# Minibinder variants against sulfurtransferase DsrE

The target was the sulfurtransferase DsrE from Pseudomonadota, or possibly one domain of it.

Target sequence: MSLCFAILVTGQPYSDQSSQTALDFCKAIIERHHTIYRVFFFNDGVHCANRLITPPQDETSISKQWLTLQGSHNLDMVVCVSSALRRGIIDQKEAERYNLDSHNMSQGFSIGGLGQWVDACINADRIIRFGS

Starting binder sequence: RRRFAVDFEILIEAFQEMSEEVRERRDPEDRKSFRRLLRYLIRRAREAGNEEAVRILKELLREQ

Structure prediction before any mutation:
């Protein structure tokens, strides 16, 4: 039976394993022929979209791992706008809107609001949270 | 219906976390969306017969 998942990511990458667990879970359910309606990054989870975080040489960036998965399976990866702005995670559009001179959000993630999380909750068969 | 009952116990902490964030930001659109989510979840909890979930979700809604 194919199930549709809404994934909530709230844990800060590199501070705990929740983001890596979410990545592994997403890979596993896709291999089982399930679908992902949306991955929503909320609170400290928005740091997953920060392309500037540079891990030690022997580790792969969490942002790059999400982008690889997104590219392979066309995931709808949405970052909560309020959570992001408050934490200094800025895409080019928001940087221009606020007259900021730089931006750091990886392309492949999109900015959205809690309304998109509501939409995912209503339309998914399962709601799974990964956080600290 | 089983998905909701199992997911709710895991998810209540997440909704409490969201409730706190929504209150701190004071963004009217976030508040509106979160209240909509809570009303949806209350309806689903009632359909599942989960009275504890209904009570907790109603309290979160009242706080918004």
């Amino acid at each position: 039976m194919s199930l549709c998942f809404a994934i909530l990511v709230t844990g800060q990458p590199y501070s705990d394993q929740s983001s890596q667990t979410a990545l592994d879970f997403c890979k596993a359910i896709i291999e089982r022929h399930h679908t992902i309606y949306r991955v929503f990054f909320f609170n400290d989870g928005v740091h997953c979209a920060n392309r500037l975080i540079t891990p030690p040489q022997d580790e792969t960036s969490i942002s790059k791992q999400w982008l690889t998965l997104q590219g392979s399976h066309n995931l709808d990866m949405v970052v909560c706008v309020s959570s992001a702005l408050r934490r200094g995670i800025i895409d080019q559009k928001e940087a221009e809107r606020y007259n900021l001179d730089s931006h750091n959000m990886s392309q492949g993630f999109s900015i959205g609001g809690l309304g998109q999380w509501v939409d995912a909750c209503i339309n998914a068969d399962r709601i799974i949270r990964f956080g600290s | 219906r089983r998905r909701f009952a199992v997911d709710f116990e895991i998810l209540i902490e997440a909704f409490q976390e969201m409730s706190e964030e929504v209150r701190e930001r004071r963004d009217p659109e976030d508040r509106k969306s979160f209240r909509r989510l809570l009303r949806y979840l209350i309806r689903r909890a009632r359909e599942a017969g989960n009275e504890e979930a209904v009570r907790i979700l109603k309290e979160l809604l009242r706080e918004q």

All structures and outcomes here come from computed predictions, and no affinity was measured.

## The binder's N-terminal loop and its two helices

With F4E present, the binder's predicted hold on the target loosened. F4, in the binder's N-terminal loop, had made no steady contact, whereas the glutamate formed a salt bridge with target R126. Binder R36 also came against target V118. These gains don't explain the decline, and the starting design remained the template, meaning the best design so far.

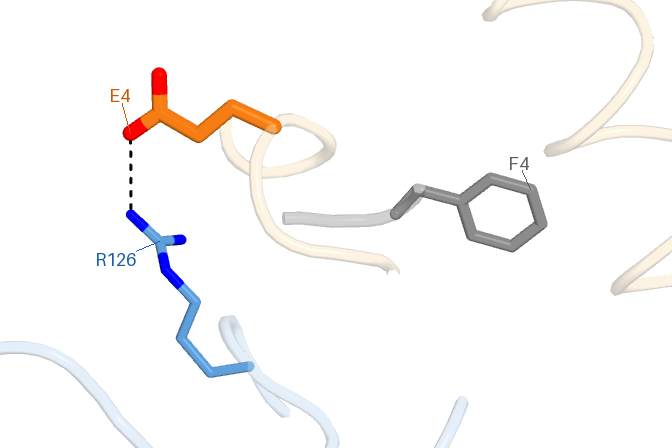
F4E beside target R126, with the old binder overlaid on the new pose, the old side chain in gray, the new one in orange and target residues in blue. The close-ups each come from a single predicted structure, whose polar contacts are dashed; the description keeps to bonds found in a majority of the models.

L11M, applied to helix 1, yielded a tighter predicted binder. The leucine had rested against target I127. Methionine kept that contact and also reached target R129 on the same strand, while binder V6 settled against I127. A longer, flexible, nonpolar side chain probably suited a surface made of isoleucine and the hydrocarbon stretch of an arginine. This variant became the template.

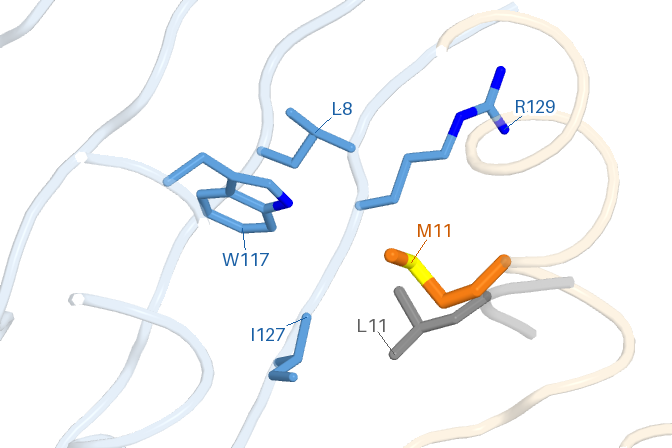
L11M with target L8, W117, I127 and R129.

M11A with Y40L was worth a look because it sharply impaired predicted binding. In the template, M11 covered target I127 and R129, and Y40 in helix 2 lay against target I122. The variant could not be placed reliably on the target, so its contacts were unknown. Both edits shrank side chains at the interface and plausibly cost buried surface, but their effects could not be separated.

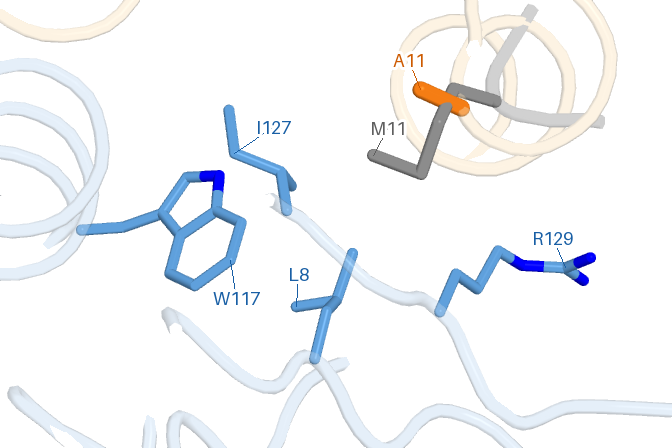
M11A with target L8, W117, I127 and R129.

## The middle of helix 1

Once E17H was in place, the modelled grip weakened. Binder E17 had formed a hydrogen bond to N43, in a target loop, and the histidine found no lasting partner. Histidine can make hydrogen bonds too, but it is shorter and lacks glutamate's negative charge, so it may have been unable to meet N43 in the same way. The template kept E17.

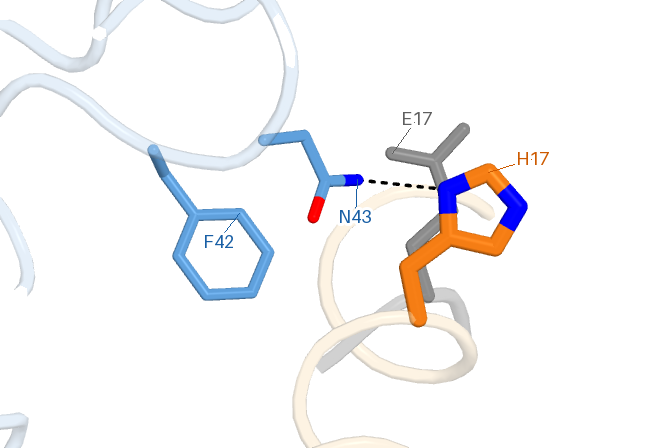
E17H with target F42 and N43.

I10D and M18V together yielded a far looser predicted binder. I10 had only grazed target R129, while M18 sat against a hydrophobic patch formed by target L8, F42 and W117. No dependable binding position emerged for the variant. Valine is shorter than methionine and less comfortable in a helix, which made M18V a reasonable suspect, although this pair could not rule out the new charge at position 10.

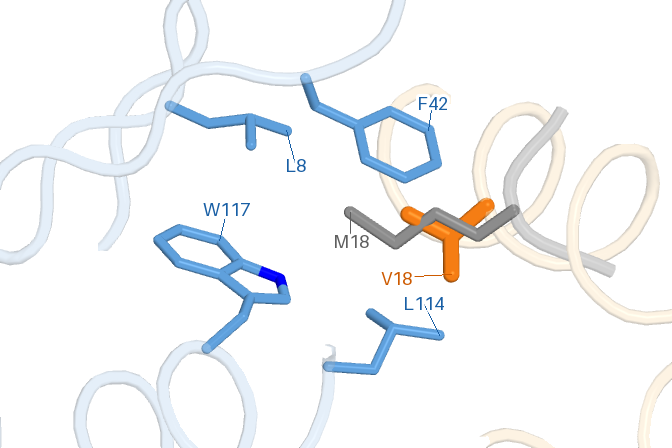
M18V with target L8, F42, L114 and W117.

E21D with L37I deserved a look because it greatly reduced computed binding. Binder E21 had lain against target F42, hydrogen-bonded to S82 and formed a salt bridge with R86. L37, in helix 2, had touched target V118 and C121. The variant's placement was too uncertain to read contacts from. Both edits looked conservative, but aspartate pulls the charge closer to the backbone and isoleucine moves the branch there, so either could have spoiled a close fit.

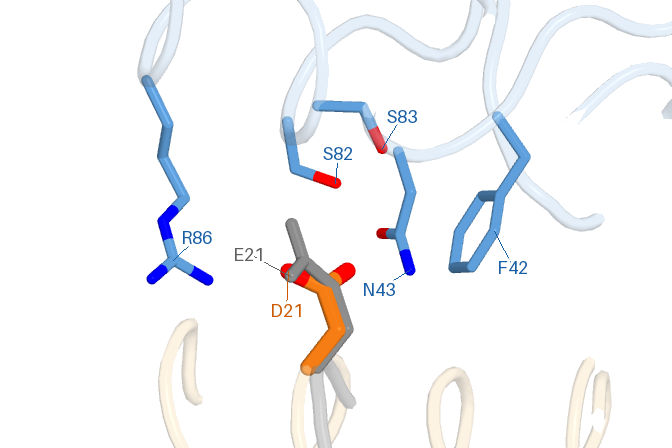
E21D overlaid on the earlier design's pose, with target F42, N43, S82, S83 and R86.

With E21P alone, the predicted hold became far weaker, and there was no trustworthy model of the complex. Proline could not supply the glutamate's hydrogen bond to target S82 or its salt bridge with R86. It also lacks the backbone NH that a helix needs, so the loss may have reflected a distorted helix 1 as well as the missing carboxylate.

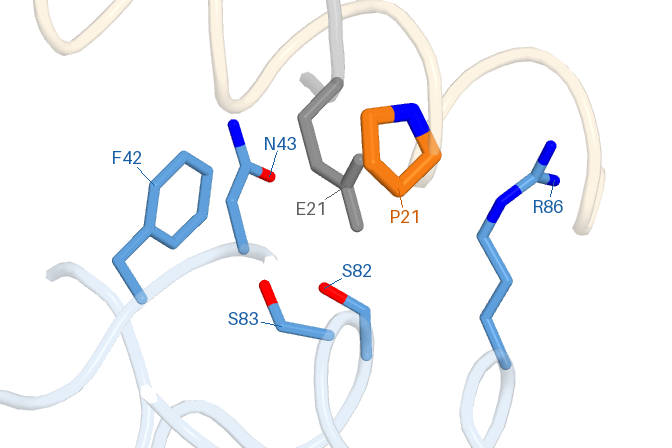
E21P with target F42, N43, S82, S83 and R86.

M18L and E21R, applied together, gave a much poorer predicted binder, again without a well-defined position on the target. Leucine kept position 18 hydrophobic but changed the shape presented to target L8, F42 and W117. Arginine put a positive charge where E21 had paired with target R86, with R87 next door. Repulsion was a plausible cause, though neither edit was isolated. The template still differed from the start only by L11M.

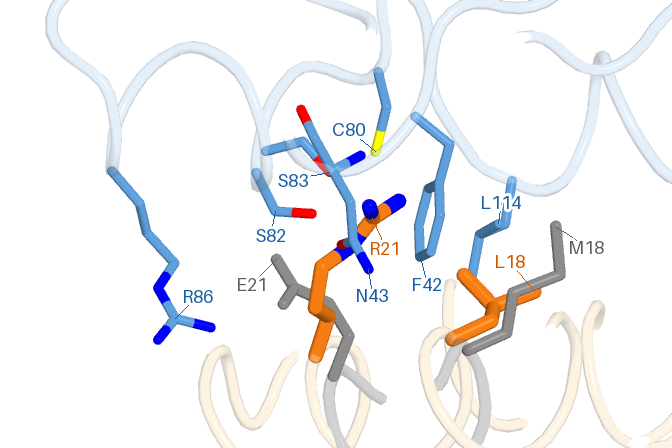
E21R and M18L overlaid on the earlier design's pose, with target F42, N43, S82, S83, R86 and L114 among the residues drawn.

## The target's C-terminal strand and hydrophobic patch

F4E was worth a second look on the M11 template, where it severely impaired predicted binding. Here F4 lay against target I127, and the glutamate made no steady contact. The neighbouring binder residues let go as well: A5 lost its backbone hydrogen bond with target D125 and its contact with R126, and V6 left I127. New contacts from binder I10 to target R129 and binder Y40 to target C121 did not compensate. The phenylalanine probably helped seat the loop, which could explain why this edit cost more here than when the loop was less engaged.

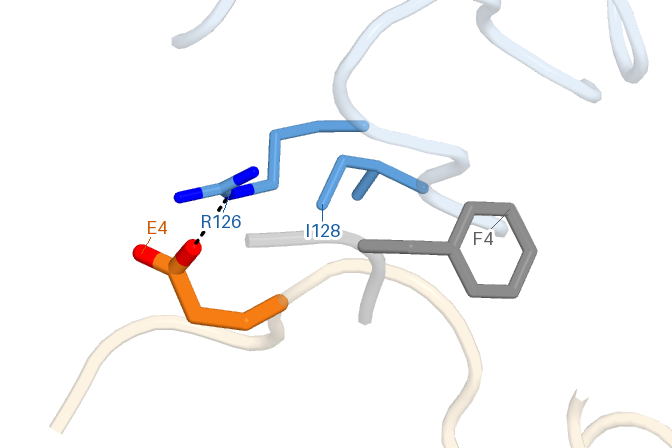
F4E with target R126 and I128, the old binder overlaid on the new pose.

With R1S and I10N present, the predicted hold tightened. Neither arginine nor serine at binder position 1 made a steady contact, and N10 only brushed target R129, as I10 had. The contacts therefore don't explain the gain. Removing a charge near a target strand that carries arginines, or making a largely exposed position polar, might have helped. Both edits went into the template.

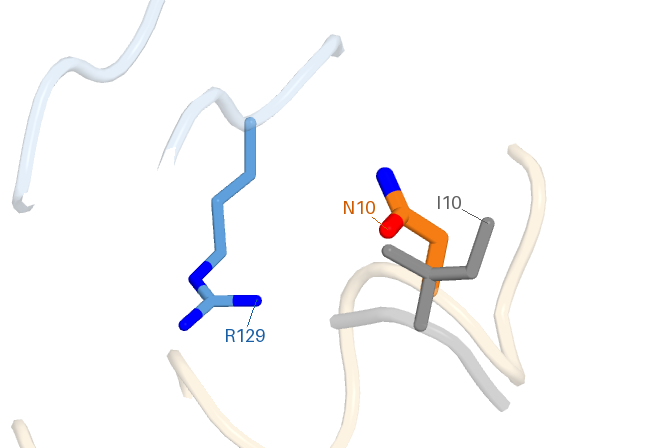
I10N with target R129.

M18V, applied by itself, yielded a far looser predicted binder. The methionine had reached target L8, F42 and W117, whereas valine touched F42 and L114 and lost the other two. The binder's loop also came away, with R3 losing its backbone hydrogen bond to target R126, and F4 and V6 leaving I127. Binder N10, E13 and F15 picked up target I128, R129 and C121, respectively. This suggested that the binder had shifted around a side chain too short to fill the patch, and it supported the earlier suspicion about M18V.

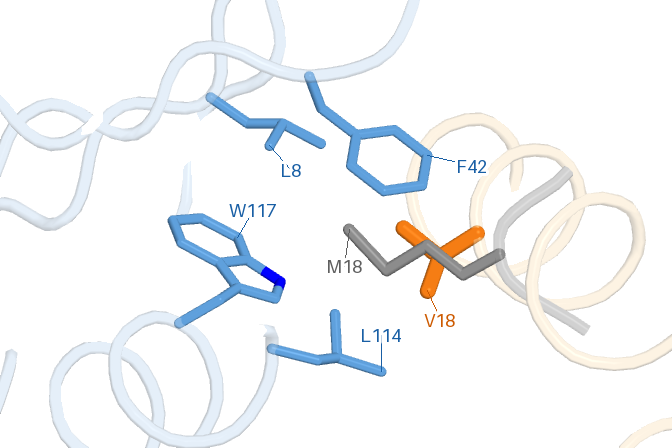
M18V with target L8, F42, L114 and W117.

M11R with E13S merited a look because it strongly impaired modelled binding. R11 still lay against target I127 and hydrogen-bonded to its backbone, but lost methionine's contact with R129. At binder position 13, a salt bridge with R129 became a hydrogen bond from serine. Binder E24 gained contact with target R86, while the loop's R3 and A5 lost their hold around target D125 and R126. Adding a positive charge and removing a negative one near R129 probably both hurt, though their shares were unknown. The template kept M11 and E13.

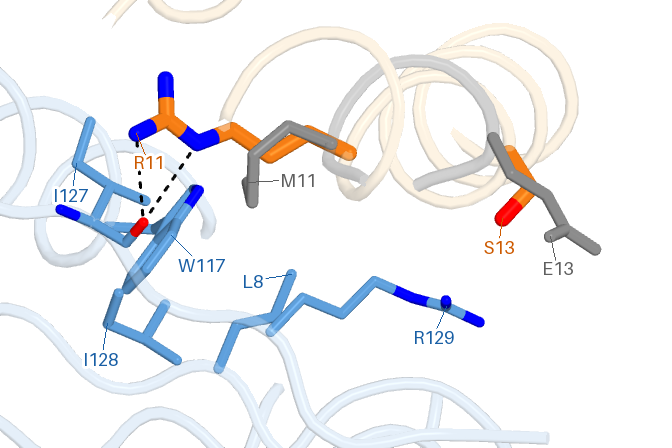
M11R and E13S with target L8, W117, I127, I128 and R129.

## Helix 2 and the neighbouring parts of the binder

With R35K and Y40L in helix 2, the computed grip loosened greatly. Position 35 made no steady contact with either side chain. L40 still touched target I122, as Y40 had, and binder R36 joined it there, so the contacts gave no clear reason for the drop. Both variants carrying Y40L fared badly, hinting that the aromatic ring mattered, but each also carried another edit.

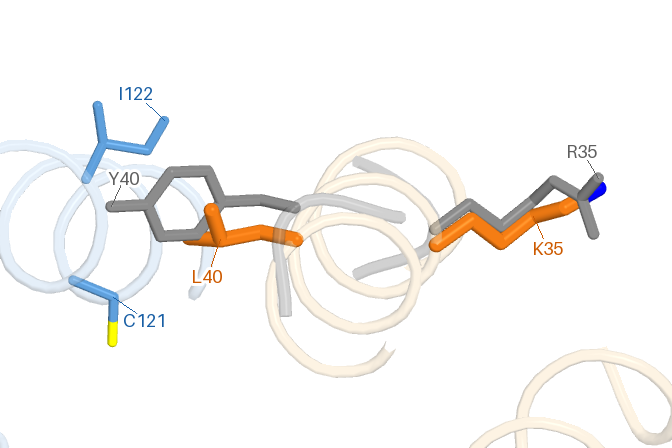
Y40L and R35K with target C121 and I122.

R3H and L41F, applied together, yielded a far tighter predicted binder. H3 gave up arginine's salt bridge with target D125 but stayed against that residue, kept the backbone hydrogen bond to R126 and reached target M1 and L3. In helix 2, L41 had hardly met target I127, while F41 rested against both I127 and C121.

Elsewhere, binder E17 formed a salt bridge with target R129, E21 hydrogen-bonded to target N43, and S33 to the backbone of target G115, although M18 lost contact with target W117. The phenyl ring probably filled space between the target's helix and strand, and histidine may have suited the target's nonpolar N-terminal residues. Neither edit could take sole credit, and both were carried forward.

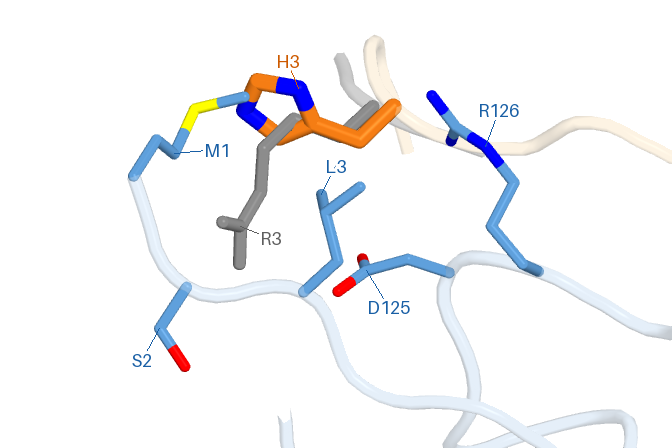
R3H with target M1, S2, L3, D125 and R126.

A14G with D30G was worth a look because it left predicted binding about the same. A14, in helix 1, had rested against target R129, which glycine only skimmed. D30, in helix 2, had lightly touched target S82 and L114, and glycine kept just the faint L114 contact. Binder E17 gained a hydrogen bond to target T10. The two side chains apparently contributed little, or that bond offset their loss. The template stayed unchanged.

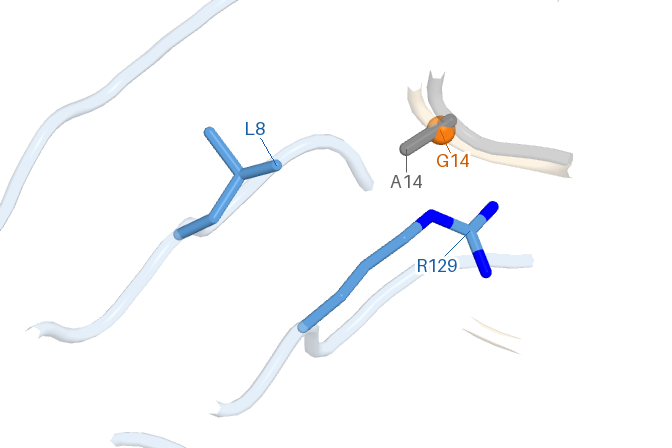
A14G with target L8 and R129.

Once R2K and F4E were both present, the predicted hold weakened sharply. K2 formed a hydrogen bond to the backbone of target I122, where R2 had had no steady partner. However, E4 lost phenylalanine's contact with target I127 and found no replacement, and binder H3 came away from target M1, L3 and D125. Given how F4E had behaved alone, it was the likelier cause, and the variant was not kept.

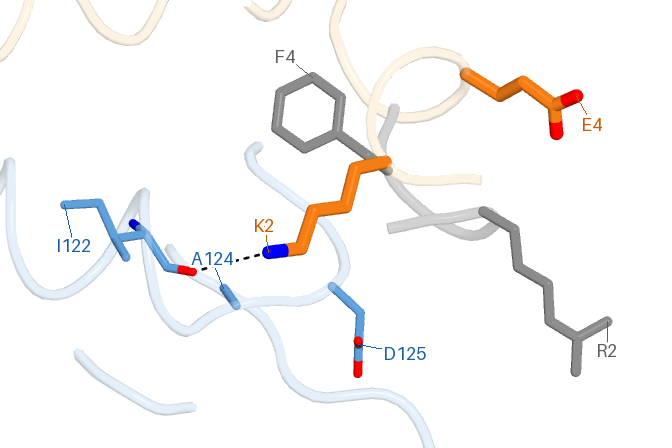
F4E and R2K with target I122, A124 and D125, the old binder overlaid on the new pose.

## What the target wants from a binder

The best design carried R1S, R3H, I10N, L11M and L41F. It was predicted to bind far better than the start, with a confidently modelled interface.

Final binder sequence: SRHFAVDFENMIEAFQEMSEEVRERRDPEDRKSFRRLLRYFIRRAREAGNEEAVRILKELLREQ

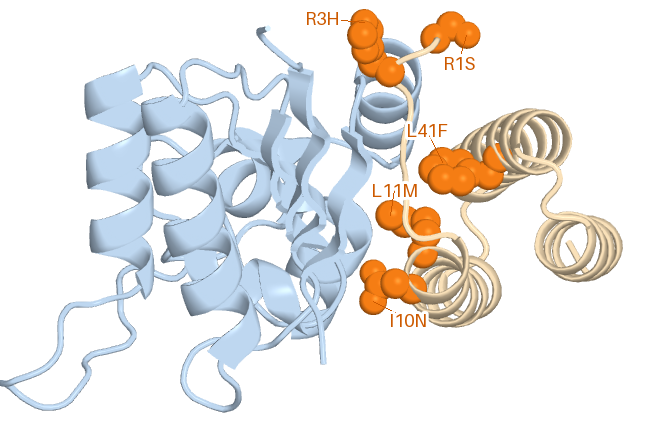
The whole final complex, with the target in pale blue, the binder in pale orange and the side chains that differ from the start as orange spheres.

The predictions favor nonpolar cover over target I127, supplied by binder F4, V6, M11 and F41. They also favor an N-terminal loop whose backbone bonds to target D125, R126 and I127 through binder positions 3 and 5. H3 and F41 were favored as a pair, as were S1 and N10. Position 18 seems to need a long hydrophobic side chain such as methionine for the patch around target L8, F42 and L114. In helix 2, L37 and Y40 covered the target helix from W117 to I122, though neither was edited alone.

Around this core, the models favor glutamates facing the target's arginines: binder E13 and E17 near R129, and E21 and the untested E24 near R86 and R87. Binder positions 14 and 30 appeared tolerant.

The clearest things to avoid, by prediction, are glutamate at binder position 4, histidine at 17, valine at 18 and proline at 21. Paired edits also argue, less firmly, against alanine or arginine at 11, aspartate or arginine at 21, and leucine at 40. A new salt bridge or hydrogen bond was no guarantee of better predicted binding, particularly when the loop came away from the target's strand.